Shaping a minibinder against the XisI protein

The starting design is a 79-residue minibinder that lays three strands against its target, the XisI protein from the Terrabacteria group. All structures and outcomes here are computed predictions, untested by experiment.

Target sequence: MEQIERYRQIIRQMIETYAAIRPSRGEIEIETIFDAGNDHYELIYSGWNGPYRIHGSVLHVDIRNGKVWIQHDGTEDGIAEELVDAGIPREHIVLAFKPPAIRPHTDFAVA

Starting binder: DEEKEFKEAKKLIRKVLKKELKKRKGSKLVIFGFPQPDEDGDYVFVVFAFLINKENPKDQESYIFIYKNGKLKELKNYV

The two are predicted to dock like this:
């Protein structure tokens, strides 16, 4: 319980850091979703850049069974090491954006 | 497939921005891609790339690229 609340705080703070990164062009809204009840944490871009549709997940992190699941990030290893540096053990981080067959070959948890 | 094409887009962006990333010591490259509707069956992405200082995230450079059919083009126009 105390550990999970600490993970929630770390994840929220990291996402807020990336939410502060603002595209200099376009009519793009930067939206955070912090659903602590179900432990879904997401950063979304939504809008337009001229004729181009900009809509989708920028970062998506869940907490499942006491571990942090990185469902999506822009750089595969970028936020995982940030989470380690913030105090989340490697064995509690799952690179969910990698196929399960590949995860045993990383320094992170399989599930 | 779409995932394979997006991996190629990221690879090209890393090559294009390699020199700029080296100039910005302590920074990392962050890439976000957004698929576009395409009637020709081609894979098209609008891709945001950021060079972000790890110690000071407000210290950043941003780029927008269009990836289509193995080719990358930077969008430099004002909006």

The binder's first strand sets Phe32 and Phe34 against target Tyr45 and its neighbours. From the second strand, Phe48 and Phe50 cover a nonpolar patch formed by target Ile21, Pro23, Ile28 and Ile54. The third strand reaches target Arg25 and Tyr52. Each mutant is compared with the parent, the best design so far.

Could glutamate in place of Lys76 give the binder a tighter hold? No, the predicted hold stays similar. This loop lysine only grazes target Arg25, and glutamate finds no lasting partner despite its complementary charge.

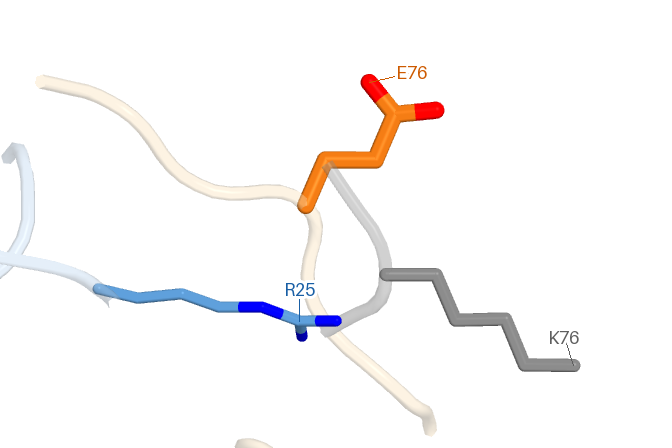
Glutamate in place of Lys76 near target Arg25, with the old side chain gray, the new one orange and target residues blue. These views use one predicted model apiece and draw its polar contacts as dashes; some don't hold up in repeat predictions, and the text doesn't count them.

Briefly, what does leucine in place of Phe48 do to binding? It has no real predicted effect. The smaller side chain gives up target Pro23 and Ile28, keeps Ile54 and adds Tyr45, apparently an even trade of nonpolar packing.

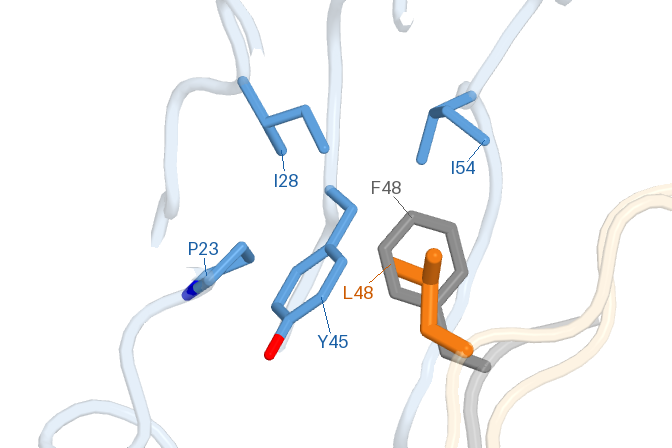
Leucine in place of Phe48, with target Pro23, Ile28, Tyr45 and Ile54.

How is binding affected by serine in place of Phe34 plus leucine in place of Val46? Negatively, by prediction. In the parent, Phe34 lies against target Tyr45 and Ile54 through Gly56, while second-strand Val46 meets target Tyr52 and Ile54. The mutant cannot be placed reliably, so its contacts are unknown. Losing the ring is a plausible cause, but either edit could contribute.

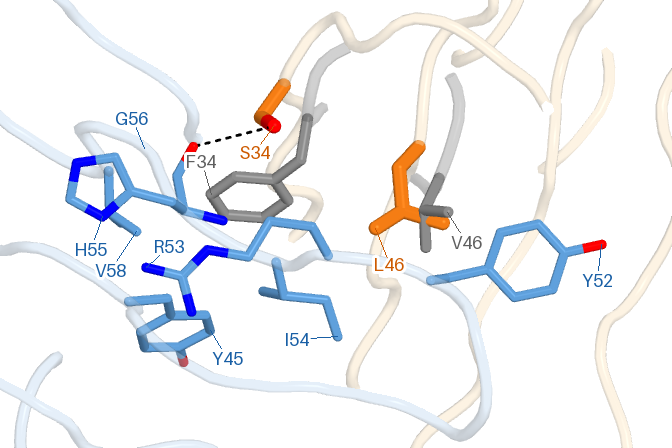
Serine and leucine in place of Phe34 and Val46, near target Tyr45, Tyr52 and Ile54.

Which direction does binding move with serine in place of Val79? Nowhere; the prediction stays flat. The binder's last residue only brushes target Arg25 and Gly26, and serine makes no stable contact.

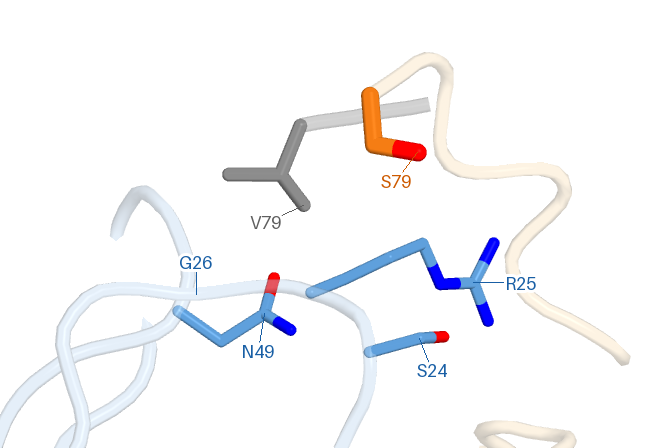
Serine in place of Val79, near target Arg25 and Gly26.

Is the mutant with tyrosine in place of Ile64 going to bind worse? No, it is expected to bind about equally. This third-strand position keeps its packing against target Arg25 and adds hydrogen bonds to Ser24, which bring no evident benefit.

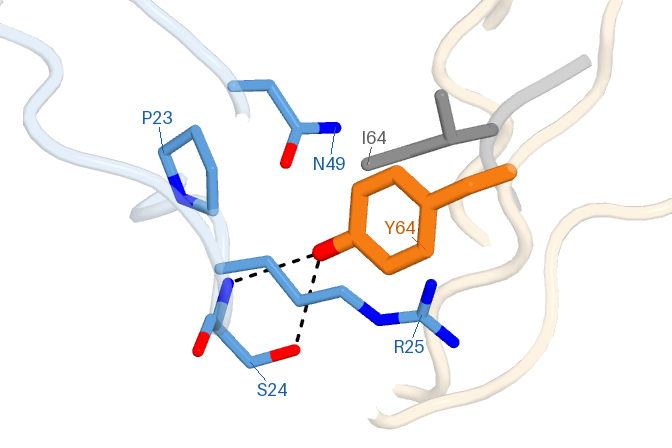
Tyrosine in place of Ile64, with target Ser24 and Arg25.

Could tyrosine in place of Lys76 tighten the hold? No, the modelled hold is much the same. The ring rests on target Arg25, which lysine hardly reaches, but binder Ile64 and Leu75 let go of that arginine, perhaps cancelling the gain.

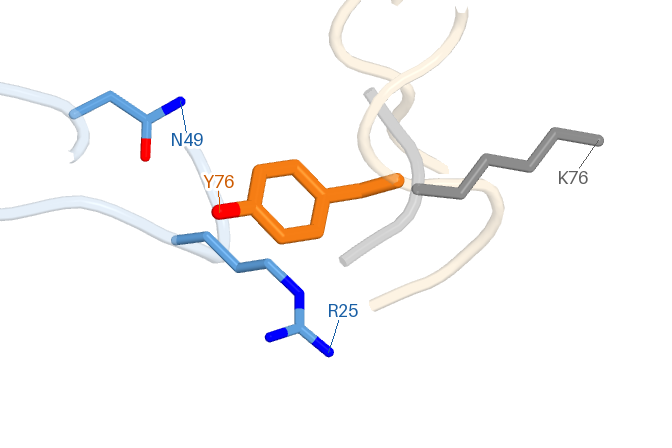
Tyrosine in place of Lys76, with target Arg25 and Asn49.

In brief, does isoleucine in place of Tyr78 change binding? No real effect is predicted. The loop tyrosine merely skims target Arg25 and isoleucine holds nothing steadily, so little seems at stake.

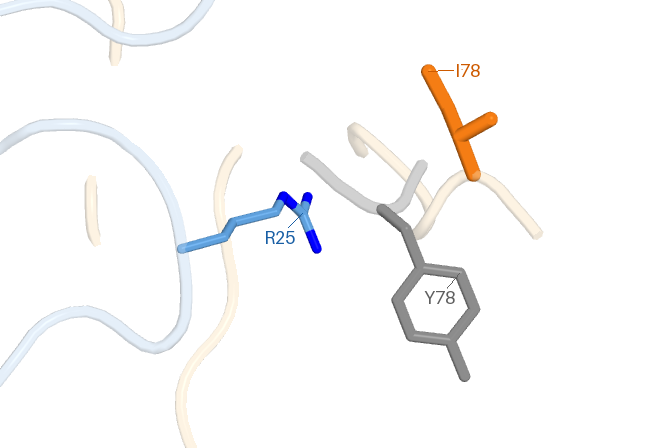
Isoleucine in place of Tyr78, near target Arg25.

How is binding affected by tyrosine in place of Phe34? Positively, by a large predicted margin, and this mutant becomes the parent. The ring keeps target His55 and Gly56 but leaves Tyr45 and Ile54 for Ser57, Val58 and His72. The whole binder shifts: its Lys28 releases target Tyr18 and Glu82, while its first helix brings Glu3 to target Phe97 and Lys98, and Phe6 to target Gly74. The gain may owe more to this new seating than to any bond made by the added hydroxyl.

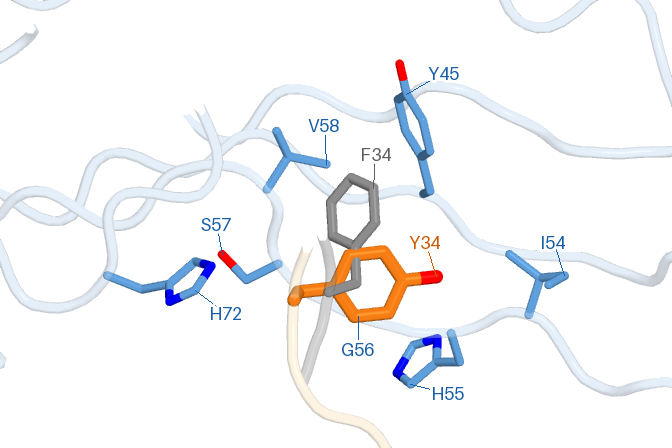
Tyrosine in place of Phe34 near target His55 through Val58 and His72, with the old binder laid onto the new pose.

Which way does binding move with aspartate in place of Ser62? Upward in the prediction, and the edit joins Tyr34 in the parent. Both residues hydrogen-bond from the third strand to target Ser24 and Arg25, but aspartate also nestles against Pro23 and Ser24. A snugger fit may help, as may a negative charge near the arginine.

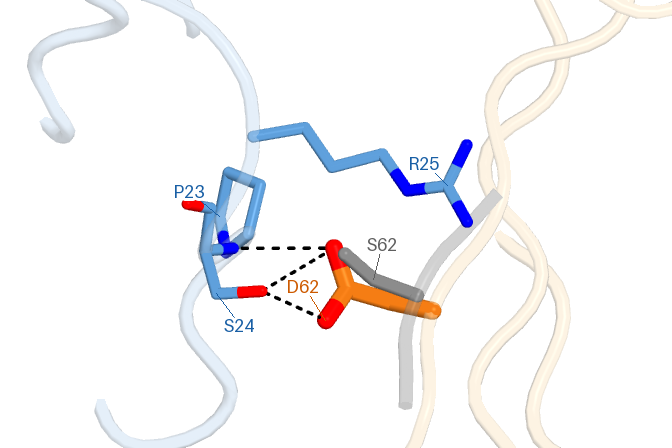
Aspartate in place of Ser62, with target Pro23, Ser24 and Arg25.

Will the mutant with valine in place of Lys10 and glutamate in place of Tyr34 bind worse? Yes, far worse, as modelled. On the helix, valine still touches target Glu76 but loses lysine's hydrogen bond to its backbone. Of the ring's broad footprint, glutamate retains only target Gly56. A charge probably suits this sheltered spot poorly, though neither edit is tested alone.

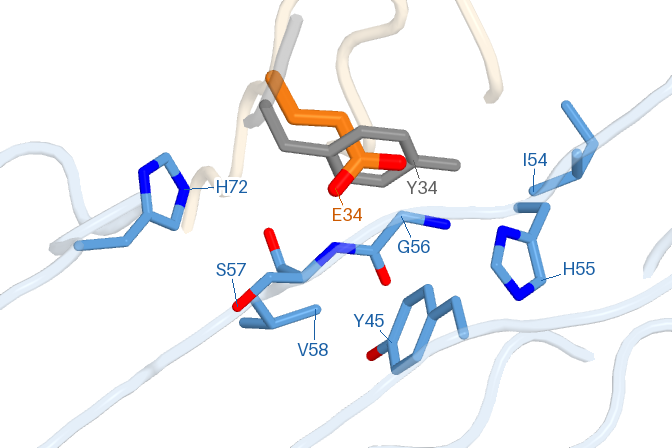
Glutamate in place of Tyr34, near target His55 through Val58 and His72.

Could leucine in place of Ile66 give a firmer hold? No, the computed hold stays similar. Both isomers lean on target Tyr52 from the third strand, suggesting that either nonpolar shape serves.

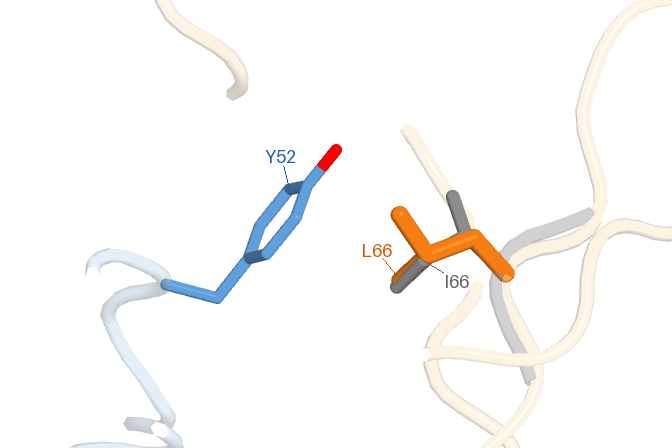
Leucine in place of Ile66, with target Tyr52.

Briefly, what of phenylalanine in place of Tyr63? Predicted binding is essentially unchanged. With or without its hydroxyl, this third-strand ring scarcely meets target Arg25.

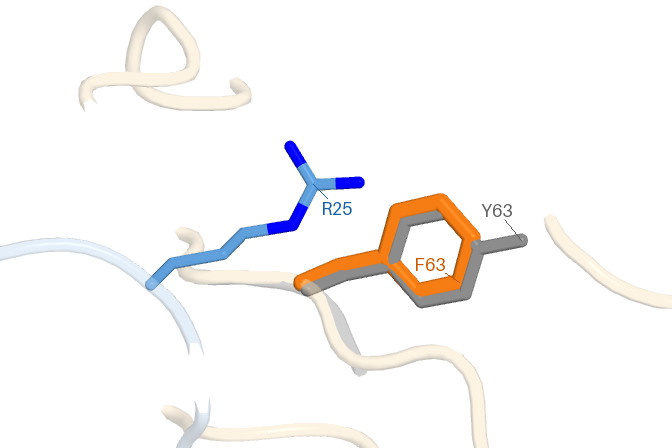
Phenylalanine in place of Tyr63, near target Arg25.

How does binding respond to valine in place of Ile64? Negatively, the prediction says. In this parent, isoleucine sits against target Asn49, whereas valine, one carbon smaller, only grazes target Ile54. Since tyrosine is tolerated in the starting design, the position seems to need reach more than one exact shape.

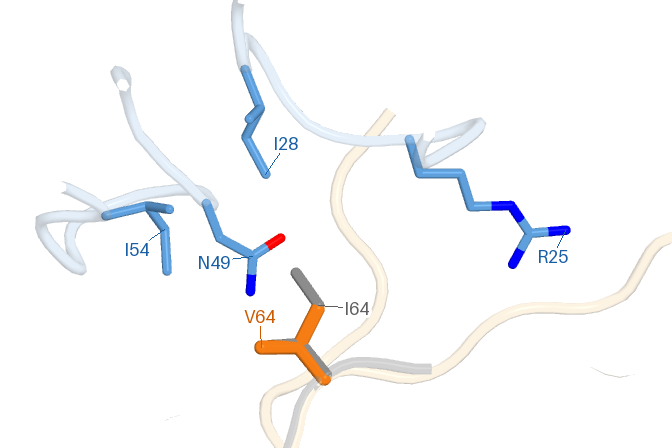
Valine in place of Ile64, near target Asn49 and Ile54.

Which direction does binding move with leucine in place of Phe32 and asparagine in place of Val79? Upward, as computed, and both edits pass into the parent. Leucine keeps target Tyr18, Val58 and Thr75 but releases Tyr45 and Ile21, the latter taken up by binder Val30. Where valine has no steady partner, asparagine lies against target Arg25 and hydrogen-bonds to the Gly26 backbone. Binder Tyr34 also gains a bond to the backbone of target His55. The credit cannot be divided between the edits.

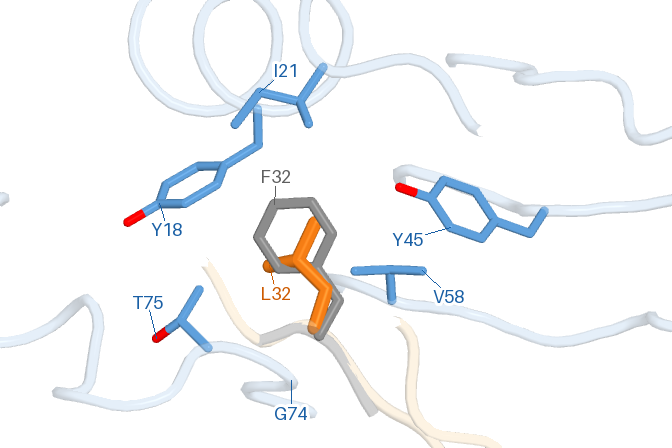
Leucine in place of Phe32, with target Tyr18, Ile21, Tyr45, Val58 and Thr75.

Is the mutant with phenylalanine back in place of Tyr34 going to bind worse? No, about equally by prediction, so the parent keeps tyrosine. Phenylalanine loses the bond to target His55 and the contact with His72, but adds packing on Tyr45, Ile54 and Val58. In this parent the hydroxyl appears dispensable, so an edit's value can depend on the surrounding sequence.

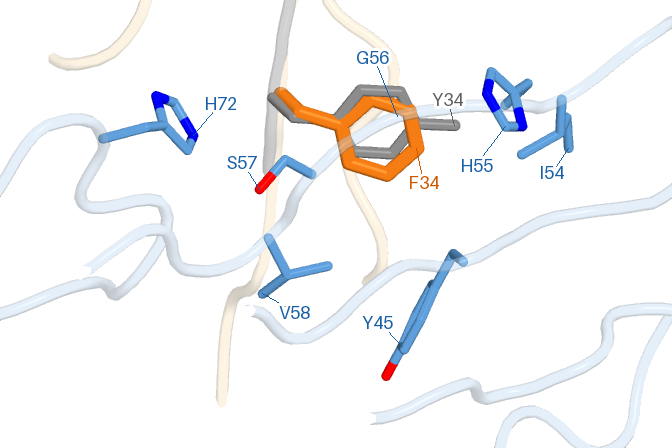
Phenylalanine in place of Tyr34, with target Tyr45, Ile54 through Val58, and His72.

Could leucine in place of Ile31 give a tighter hold? No, the predicted hold is far looser. Isoleucine pairs its first-strand backbone with that of target Glu76, while leucine pairs with target Gly74. The binder shifts, and its helix loses target Gly74, Phe97 and Lys98. Isoleucine branches close to the backbone and favors strands, which may keep the pairing aligned.

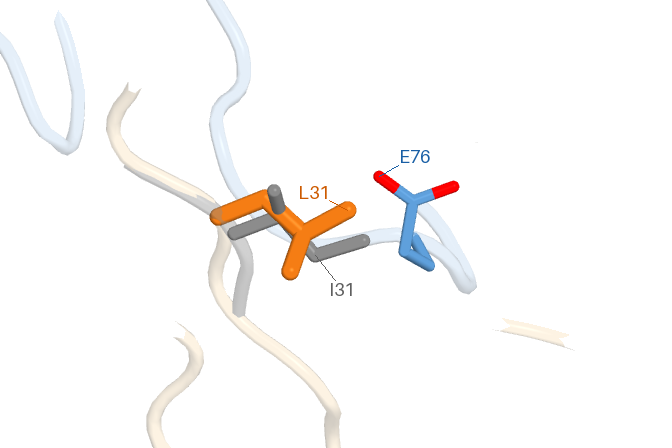
Leucine in place of Ile31 near target Glu76, with the old binder laid onto the new pose.

In short, what do alanine in place of Gly33 and phenylalanine in place of Tyr34 do to binding? They are predicted to impair it greatly. Glycine's backbone bonds to target His72 and Gly74, but alanine has no stable contact. The ring moves toward target Tyr45 and Ile54, and the same helix contacts vanish again. Phenylalanine alone is tolerated, which implicates alanine, whose methyl group may crowd the backbone pairing.

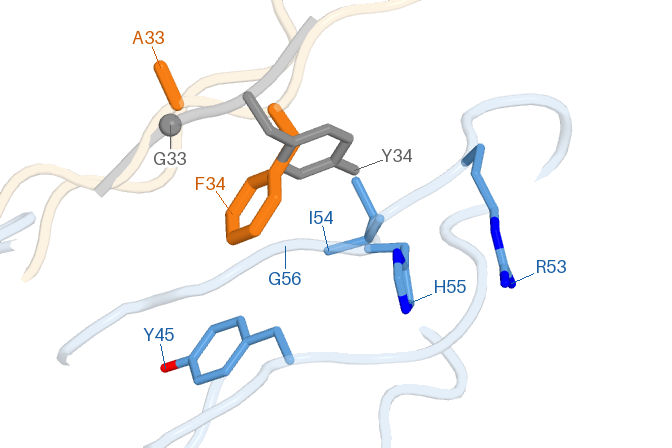
Alanine and phenylalanine in place of Gly33 and Tyr34 near target Tyr45, Ile54 and His55, with the old binder laid onto the new pose.

How is binding affected by leucines in place of both Pro35 and Phe50? Very negatively, in the prediction. First-strand proline only brushes target His72, and its replacement holds nothing. Binder Phe50 covers target Ile21 and Pro23, whereas leucine hardly reaches Pro23 and Tyr45. Lost ring packing, lost proline rigidity or both could be responsible.

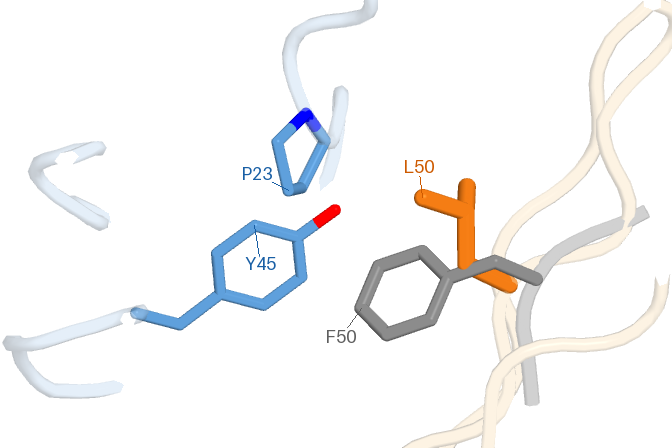
Leucine in place of Phe50 near target Pro23 and Tyr45, with the old binder laid onto the new pose.

The best design carries Leu32, Tyr34, Asp62 and Asn79. It is predicted to bind far better than the start, with a confidently modelled interface.

Final binder: DEEKEFKEAKKLIRKVLKKELKKRKGSKLVILGYPQPDEDGDYVFVVFAFLINKENPKDQEDYIFIYKNGKLKELKNYN

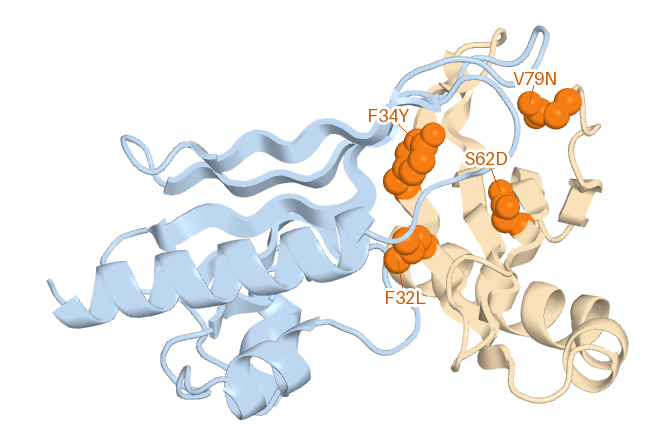
The final complex, with the target pale blue, the binder pale orange and side chains that differ from the start as orange spheres.

The predictions favor a binder whose first strand pairs with target Gly74 and Glu76 through Gly33 and Ile31, with a nonpolar residue at 32 and an aromatic ring at 34 over target His55 and Gly56. In the favored seating, binder Glu3 forms a salt bridge with target Lys98. Nonpolar side chains at binder positions 48, 50 and 66 cover target Ile21, Pro23, Tyr52 and Ile54, with leucine tolerated at 48 and 66. Along the target loop from Ser24 to Gly26, the predictions prefer binder Asp62, and Asn79 at least when paired with Leu32.

They disfavor leucine at 31, alanine at 33 and shortening 64 to valine. Mutants lacking the ring at 34 or 50 also fare poorly, though each carries a second edit. The edits tried at the lightly engaged positions 63, 76 and 78 make little predicted difference.